Designing a minibinder for a GyrI-like protein

The target is a GyrI-like domain-containing protein from Pseudomonadota. Its binding site is formed mostly by helices and loops, with aromatic and aliphatic side chains lying among charged and polar ones.

Target sequence: MQPTLYLVNHIVTNNFNDPDILQKFNRLWQESSHLFAGGNAVYGVYHNYRSDYKGDYTCSTATETVQEKADVLTPPETDYRIFPCTRETVPQTWQQIWQLEENGGLSRAYQADYEKYCADGSVEIHIGLKAQ

Starting design, a 79-residue minibinder: KLTPRQKEIIQLAEELVAELKKDGFDEDEAEEFLEAVKDNLDDPDAIFSVVREYVNKSKKNEKIERLFLAILLLLMRPP

This is the structural model for those sequences.
Amino acid sequence: MQPTLYLVNHIVTNNFNDPDILQKFNRLWQESSHLFAGGNAVYGVYHNYRSDYKGDYTCSTATETVQEKADVLTPPETDYRIFPCTRETVPQTWQQIWQLEENGGLSRAYQADYEKYCADGSVEIHIGLKAQ
Amino acid sequence: KLTPRQKEIIQLAEELVAELKKDGFDEDEAEEFLEAVKDNLDDPDAIFSVVREYVNKSKKNEKIERLFLAILLLLMRPP
Repeated sequence: MQPTLYLVNHIVTNNFNDPDILQKFNRLWQESSHLFAGGNAVYGVYHNYRSDYKGDYTCSTATETVQEKADVLTPPETDYRIFPCTRETVPQTWQQIWQLEENGGLSRAYQADYEKYCADGSVEIHIGLKAQ
Repeated sequence: KLTPRQKEIIQLAEELVAELKKDGFDEDEAEEFLEAVKDNLDDPDAIFSVVREYVNKSKKNEKIERLFLAILLLLMRPP
């Protein structure tokens, strides 16, 4: 069952075509840093994909706790593959995901994917899968 | 003293240079690129700017794109 996510901040970017992508992600997390003080999971949500990982997308910070005037997103109730990792290994985990996708080991839906930063300090990357 | 992340950035930059040389970059360009990355290891924005500049000068194949993304991810700060 997917969480109900209350979106706090967002950026719109592109992995290849946006020279400001690092500054955008830095600002996004800086402005959302207070979410980590709440004792609940904090989410980085990738959505509004224009195509695949080469296209434009939105990255939103989110929580499961109701936020005043927040937009709400519930990831689809499709199959998801979960990649456990740590804050330090998020980059290598995305590299693994993209390599799996390239070699046919992962069939991504490109609807909504998310990084879950758990209160206990663990991280999970949740990747939506195409229907078989 | 280099962190594990900085060592990984250097390794990926060296792999990227090998691909750029196949794309027609000469040894002087390769050395300039690597020196710029190594000189800026504590400044992710500077590294990204250099890597982006050199990738944009290339014909960009899938391997160059994957190395670019790998470096980009290592330059992003964890929350």

The binder meets the target mainly through its fourth helix and C-terminal tail, with help from helices 1 and 3. Each candidate adds several substitutions to the working design, the best so far, so explanations involving any single residue are inferences. All structures and changes in binding here come from computation, not measurement.

1. Does Q11→K/F48→V/Y54→A/F68→Y improve recognition of the target? Result: No, predicted recognition worsens. In helix 3, F48 rests against target P19, I21 and L22, whereas the smaller valine reaches only L22. Y68 adds a hydrogen bond to the backbone of target N15, and binder positions 11 and 54 make no lasting contact. Lost hydrophobic coverage may contribute, as may changes within the binder. The start remains the working design.

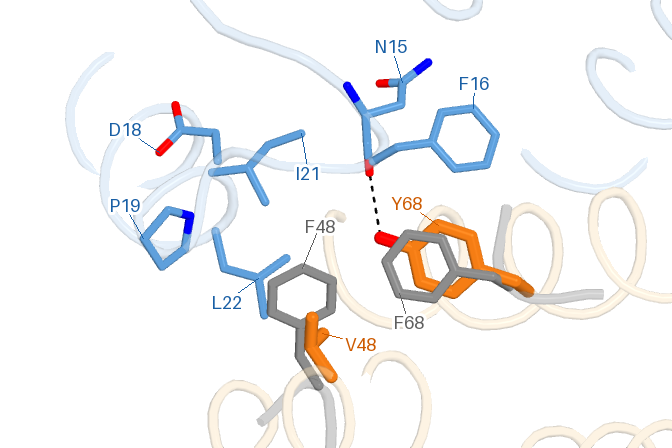
F48→V/F68→Y near target N15, F16, P19, I21 and L22, with old side chains gray, new ones orange and target residues blue. These views use one predicted model apiece and draw its polar contacts as dashes; only those that persist from model to model count as bonds in the text.

2. Were the binder to carry L72→G/L73→F/L74→Y/P78→E, how would it fare? Result: It is predicted to fare far worse. Glycine removes the helix 4 side chain that meets target N15, I21 and L22, and may loosen the helix. The tail's position 78 also lets go of target R87. F73 keeps leucine's partners and Y74 adds a hydrogen bond to target Q92, apparently too little to compensate.

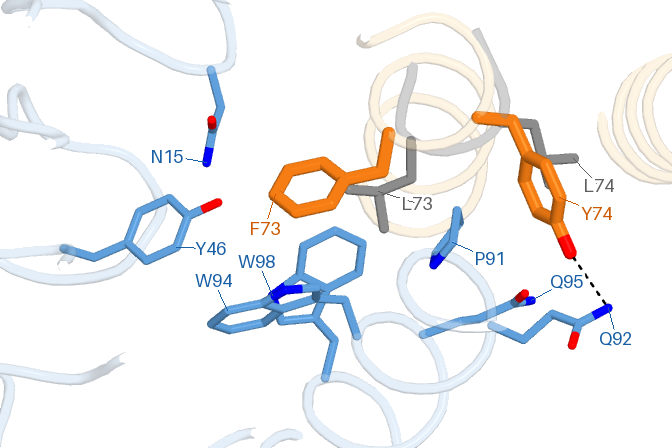
L73→F/L74→Y near target P91, Q92, W94 and W98.

3. For R5→W/E62→R/R66→K/L75→Y, which way does binding move? Result: Sharply downward in the prediction. K66 keeps the salt bridge to target E102 but loses arginine's close packing there, and W5 gives up a hydrogen bond to the backbone of target E88. Y75 still meets target L22. The losses may outweigh removing the repulsion between binder E62 and target E102.

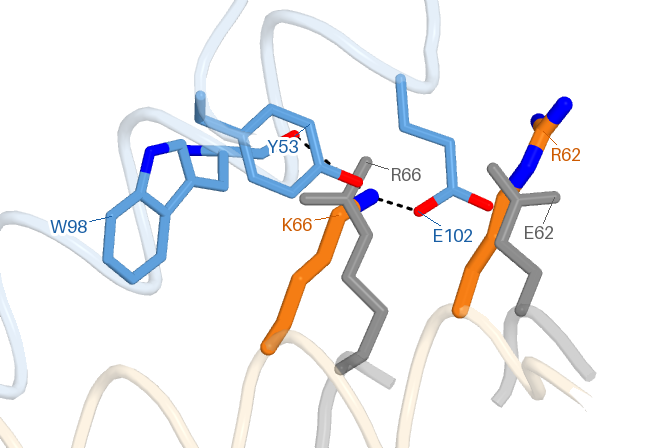
R66→K/E62→R near target Y53, W98 and E102.

4. A quick check on L73→A/L74→E/M76→I/R77→G: gain, loss, or wash? Result: A predicted gain, and this becomes the working design. A73 keeps target P91 and W98 while releasing W94, E74 stays against target P91, and I76 holds target L22 and F25. Position 77 is peripheral before and after. The contacts do not explain the gain, though a less bulky helix end may seat more easily.

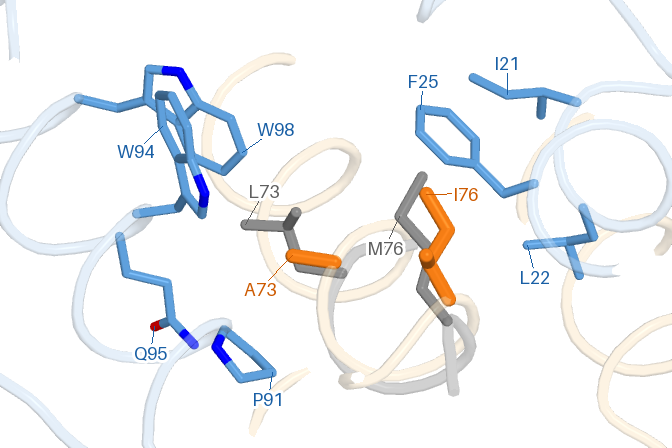
M76→I/L73→A near target L22, F25, P91, W94 and W98.

5. Does L12→M/E65→R/R66→K/E74→D tend to improve or spoil binding? Result: It is expected to spoil it badly. Binder E65 forms a salt bridge with target K54, and arginine replaces that attraction with neighbouring positive charges, a plausible cause. K66 again loses packing against target E102, while positions 12 and 74 keep their contacts.

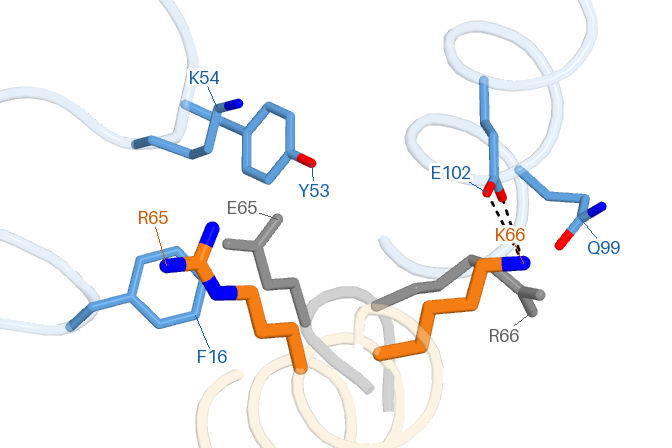
R66→K/E65→R near target F16, K54 and E102.

6. E8→D/D45→R/E65→D/F68→N makes a better binder: agree or disagree? Result: Disagree; modelled binding is far worse. D65 keeps its negative charge but loses the salt bridge to target K54, probably because it is shorter. N68 only grazes target F16, where two aromatic rings had met. New contacts from D8 to target Q92 and from R45 to target Q23 do not rescue the candidate.

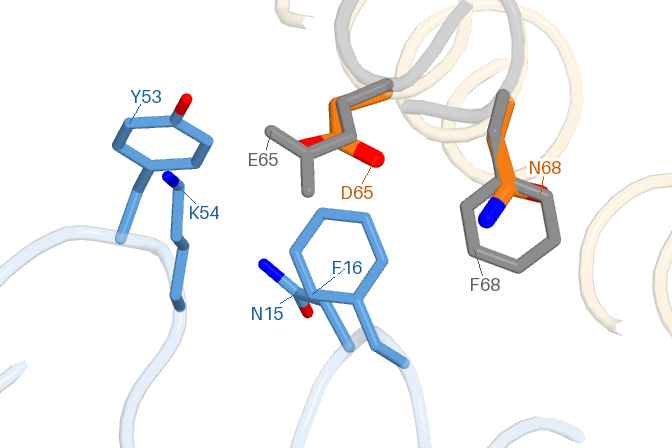
E65→D/F68→N near target F16 and K54.

7. Does L69→I/A70→P/I76→V/P79→Q confer better recognition? Result: No, computed recognition falls steeply. Binder P79 nestles against target W29, F36 and Y117, and glutamine finds no stable partner. I69 loses target W98, and V76 loses target L22. P70 still meets target Q95, but proline lacks the backbone hydrogen a helix needs and may distort helix 4.

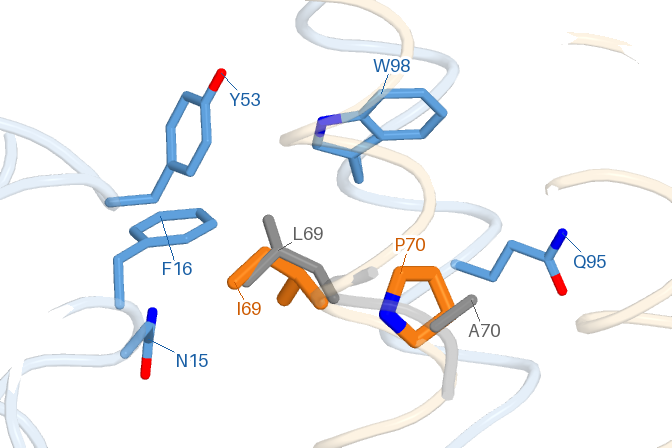
L69→I/A70→P near target F16, Y53, Q95 and W98.

8. How would a binder carrying E62→Y/A73→Q/I76→L/P79→I compare with the working design? Result: It is predicted to do worse. Y62 gains contacts with target Y53, W98 and E102, Q73 reaches target W94, and L76 keeps isoleucine's partners. However, binder R66 loses its salt bridge, and I79 keeps the aromatic contacts without the backbone hydrogen bond to target R87. Those polar links may matter more than the added packing.

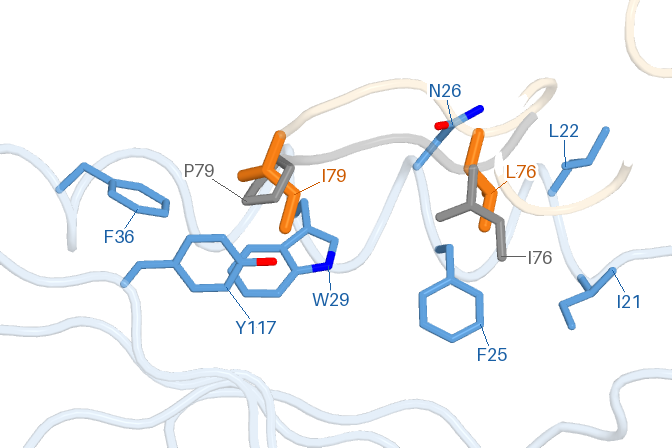
P79→I/I76→L near target L22, F25, W29, F36 and Y117.

9. In which direction does E62→N/R66→H/L69→W/G77→Y shift binding? Result: Predicted binding drops a long way. H66 trades the salt bridge for hydrogen bonds to target Y53 and E102, and W69 loses target Y53. Y77 reaches target Y46 and E115, but binder A73, I76 and P78 all shed contacts, suggesting that the bulky rings disturb how the helix and tail sit.

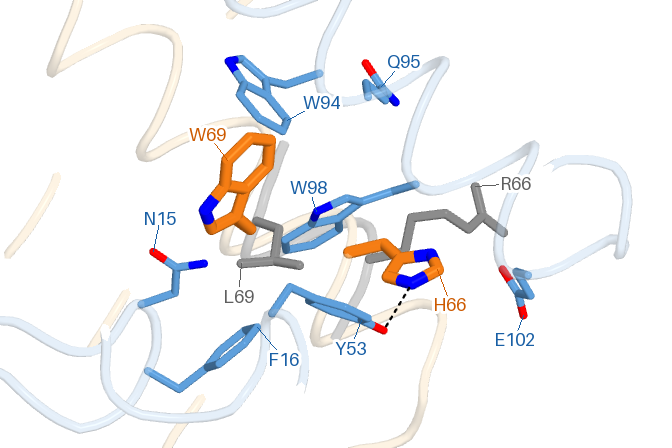
L69→W/R66→H near target F16, Y53, W98 and E102.

10. Is V17→R/D45→V/E62→K/F68→Y a gain, a loss, or a wash? Result: A computed gain, making this the working design. Y68 keeps its ring against target F16 and adds a hydrogen bond to the backbone of target N15. K62 only brushes target E102 but removes a like-charge pairing, while positions 17 and 45 have little or no contact. Both helix 4 substitutions plausibly help, although candidate 1 shows that Y68 does not guarantee a gain.

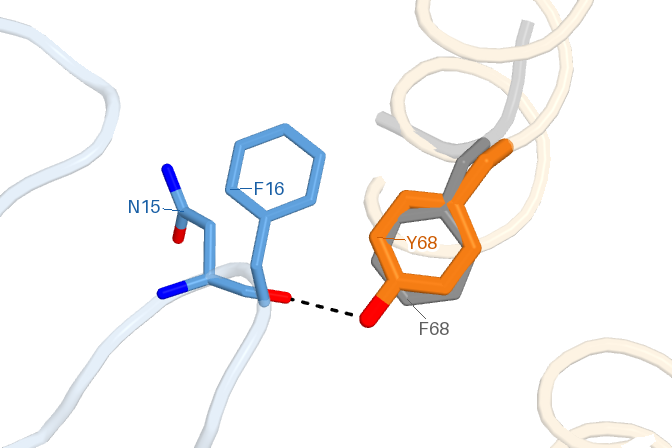
F68→Y near target N15 and F16.

11. Would you expect D28→K/V45→E/F48→V/K60→S to improve or spoil binding? Result: It seems to do neither in the prediction, so the working design stays. V48 again gives up target P19 and I21. Meanwhile E45 settles against target L22, and binder R52 hydrogen bonds to the backbone of target N15 and D18, perhaps offsetting the loss. Positions 28 and 60 add little or no contact.

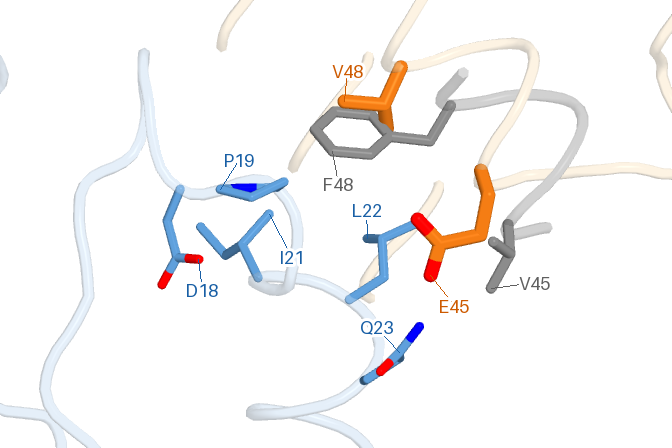
F48→V/V45→E near target P19, I21, L22 and Q23.

12. L12→V/R52→A/L72→G/P78→R beats the working design: agree or disagree? Result: Disagree; it is predicted to bind far worse. A52 loses target P19 and the hydrogen bond to the backbone of target F16, while G72 abandons target N15 and I21. R78 swaps target R87 for V90 and a salt bridge with E115, which apparently cannot replace the missing side chains.

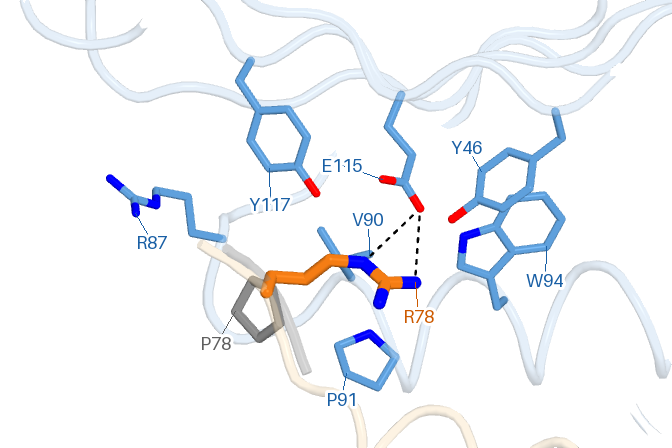
P78→R near target R87, V90 and E115.

13. Does L12→F/P44→L/K62→R/R66→M sharpen recognition of the target? Result: No, modelled recognition is much poorer. M66 lies against target Y53, W98 and E102 but has no charge for a salt bridge. R62 forms one with target E102 instead, while approaching the positive target K54. Positions 12 and 44 stay marginal, so where the charge sits may be what matters.

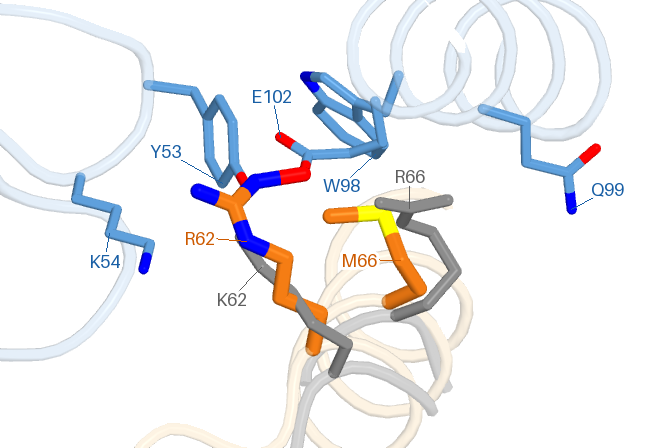
R66→M/K62→R near target Y53, K54, W98 and E102.

14. Were the binder given L72→I/A73→D/E74→K/P79→D, how would it fare? Result: Far worse, by prediction. I72 loses target N15 and I21, suggesting that leucine's shape counts as well as its hydrophobicity. D73 loses target W98, and D79 leaves target W29, F36 and Y117, as might be expected of charges beside nonpolar rings. Binder P78 takes over those tail contacts and K74 hydrogen bonds to target E88 and Q92, without restoring the balance.

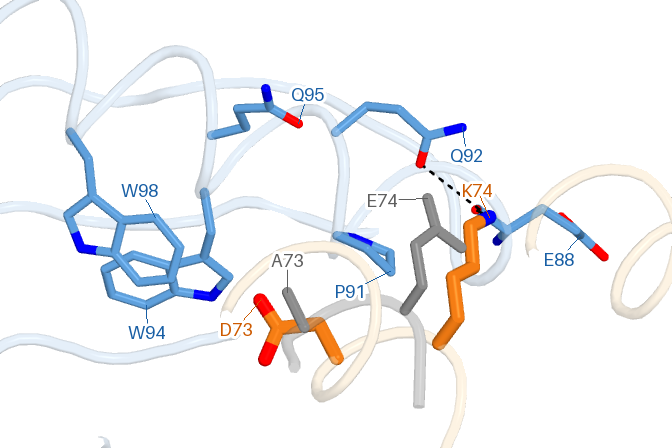
E74→K/A73→D near target E88, P91, Q92 and W98.

15. For P44→L/Y68→F/A73→S/P79→K, what is the direction of any change? Result: Downward; predicted binding deteriorates. Without its hydroxyl, position 68 loses the hydrogen bond to target N15. K79 retains the backbone bond to target R87 but leaves the aromatic cluster, which binder P78 only partly covers. Either loss could be responsible, while L44 and S73 keep the earlier contacts.

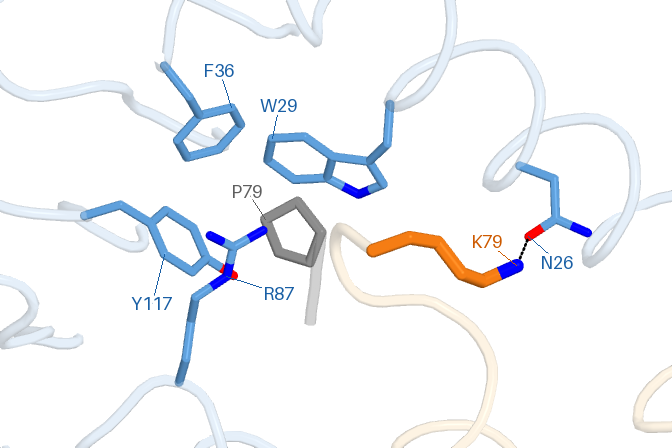
P79→K near target W29, F36, R87 and Y117.

16. Does I9→V/Q11→S/L75→F/I76→T tend to help or harm binding? Result: Neither, as far as the prediction shows, and it is not carried forward. Positions 9 and 11 lie off the interface, and F75 meets target L22 as leucine does. T76 loses target I21 and L22 but keeps F25 and gains a backbone hydrogen bond to target W29, possibly an even trade.

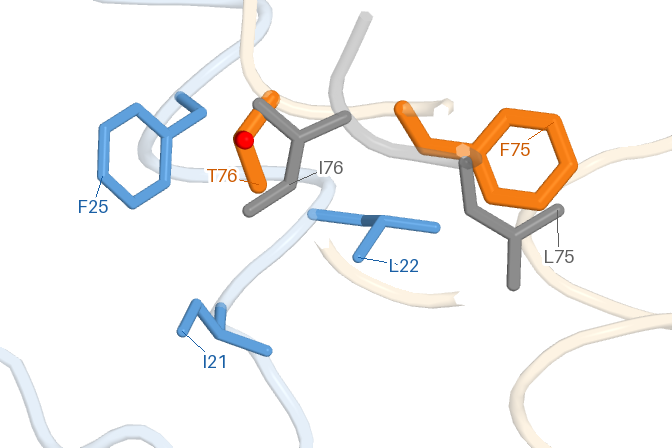
I76→T/L75→F near target I21, L22 and F25.

17. L12→S/V45→L/L72→W/L75→Q is the better binder: agree or disagree? Result: Disagree; predicted binding is far worse. The binder cannot be placed reliably on the target, so there are no new contacts to interpret. Tryptophan might crowd target N15 and I21, where L72 fits, and glutamine might suit target L22 less well than L75 does.

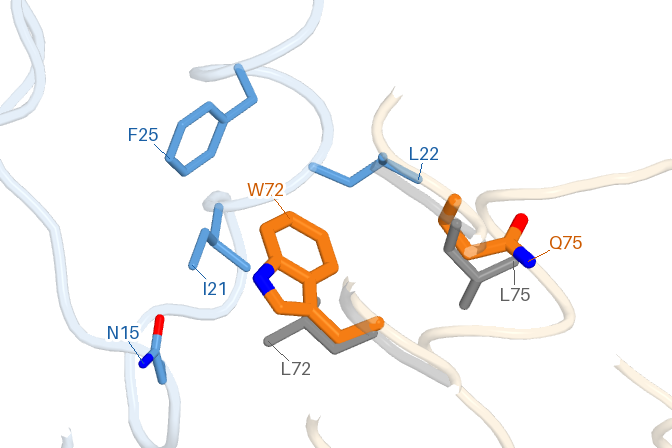
L72→W/L75→Q with target N15, I21, L22 and F25.

The best design overall is candidate 10, which carries L73→A/L74→E/M76→I/R77→G from candidate 4 together with V17→R/D45→V/E62→K/F68→Y. It is predicted to bind far better than the start, and its interface is modelled with confidence.

Final sequence: KLTPRQKEIIQLAEELRAELKKDGFDEDEAEEFLEAVKDNLDDPVAIFSVVREYVNKSKKNKKIERLYLAILAELIGPP

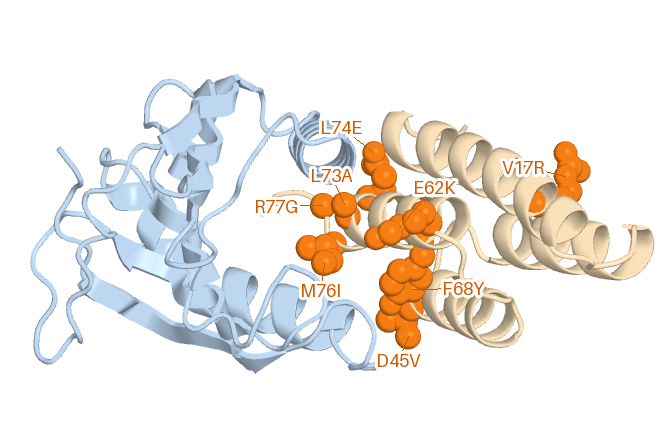
The final complex, with the target pale blue, the binder pale orange and side chains that differ from the start as orange spheres.

What does this target want from a binder? No substitution is tested alone, but the predictions favor a helix 4 with a closely fitted hydrophobic face. That means leucine at 69 against target F16, Y53 and W98, leucine at 72 against target N15 and I21, and a small alanine at 73 beside target P91 and W98. Around these, they favor glutamate at 65 for target K54, arginine at 66 for target E102, tyrosine at 68 for target N15 and F16, and lysine in place of glutamate at 62. In the tail, they favor prolines at 78 and 79, against target R87 and the aromatic cluster of W29, F36 and Y117.

Binder F48, R52, L75 and I76 cover the target surface around P19 and L22, and there is some latitude here, since V48, F75 and T76 appear in candidates predicted to hold level. By contrast, every candidate that alters binder position 65, 66, 69 or 72 is predicted to be far worse, and every one that replaces P79 loses ground. The predictions argue against glycine at 72, proline inside helix 4, tryptophan at 69 or 72, charged residues at 73 or 79, and like charges facing target K54 or E102.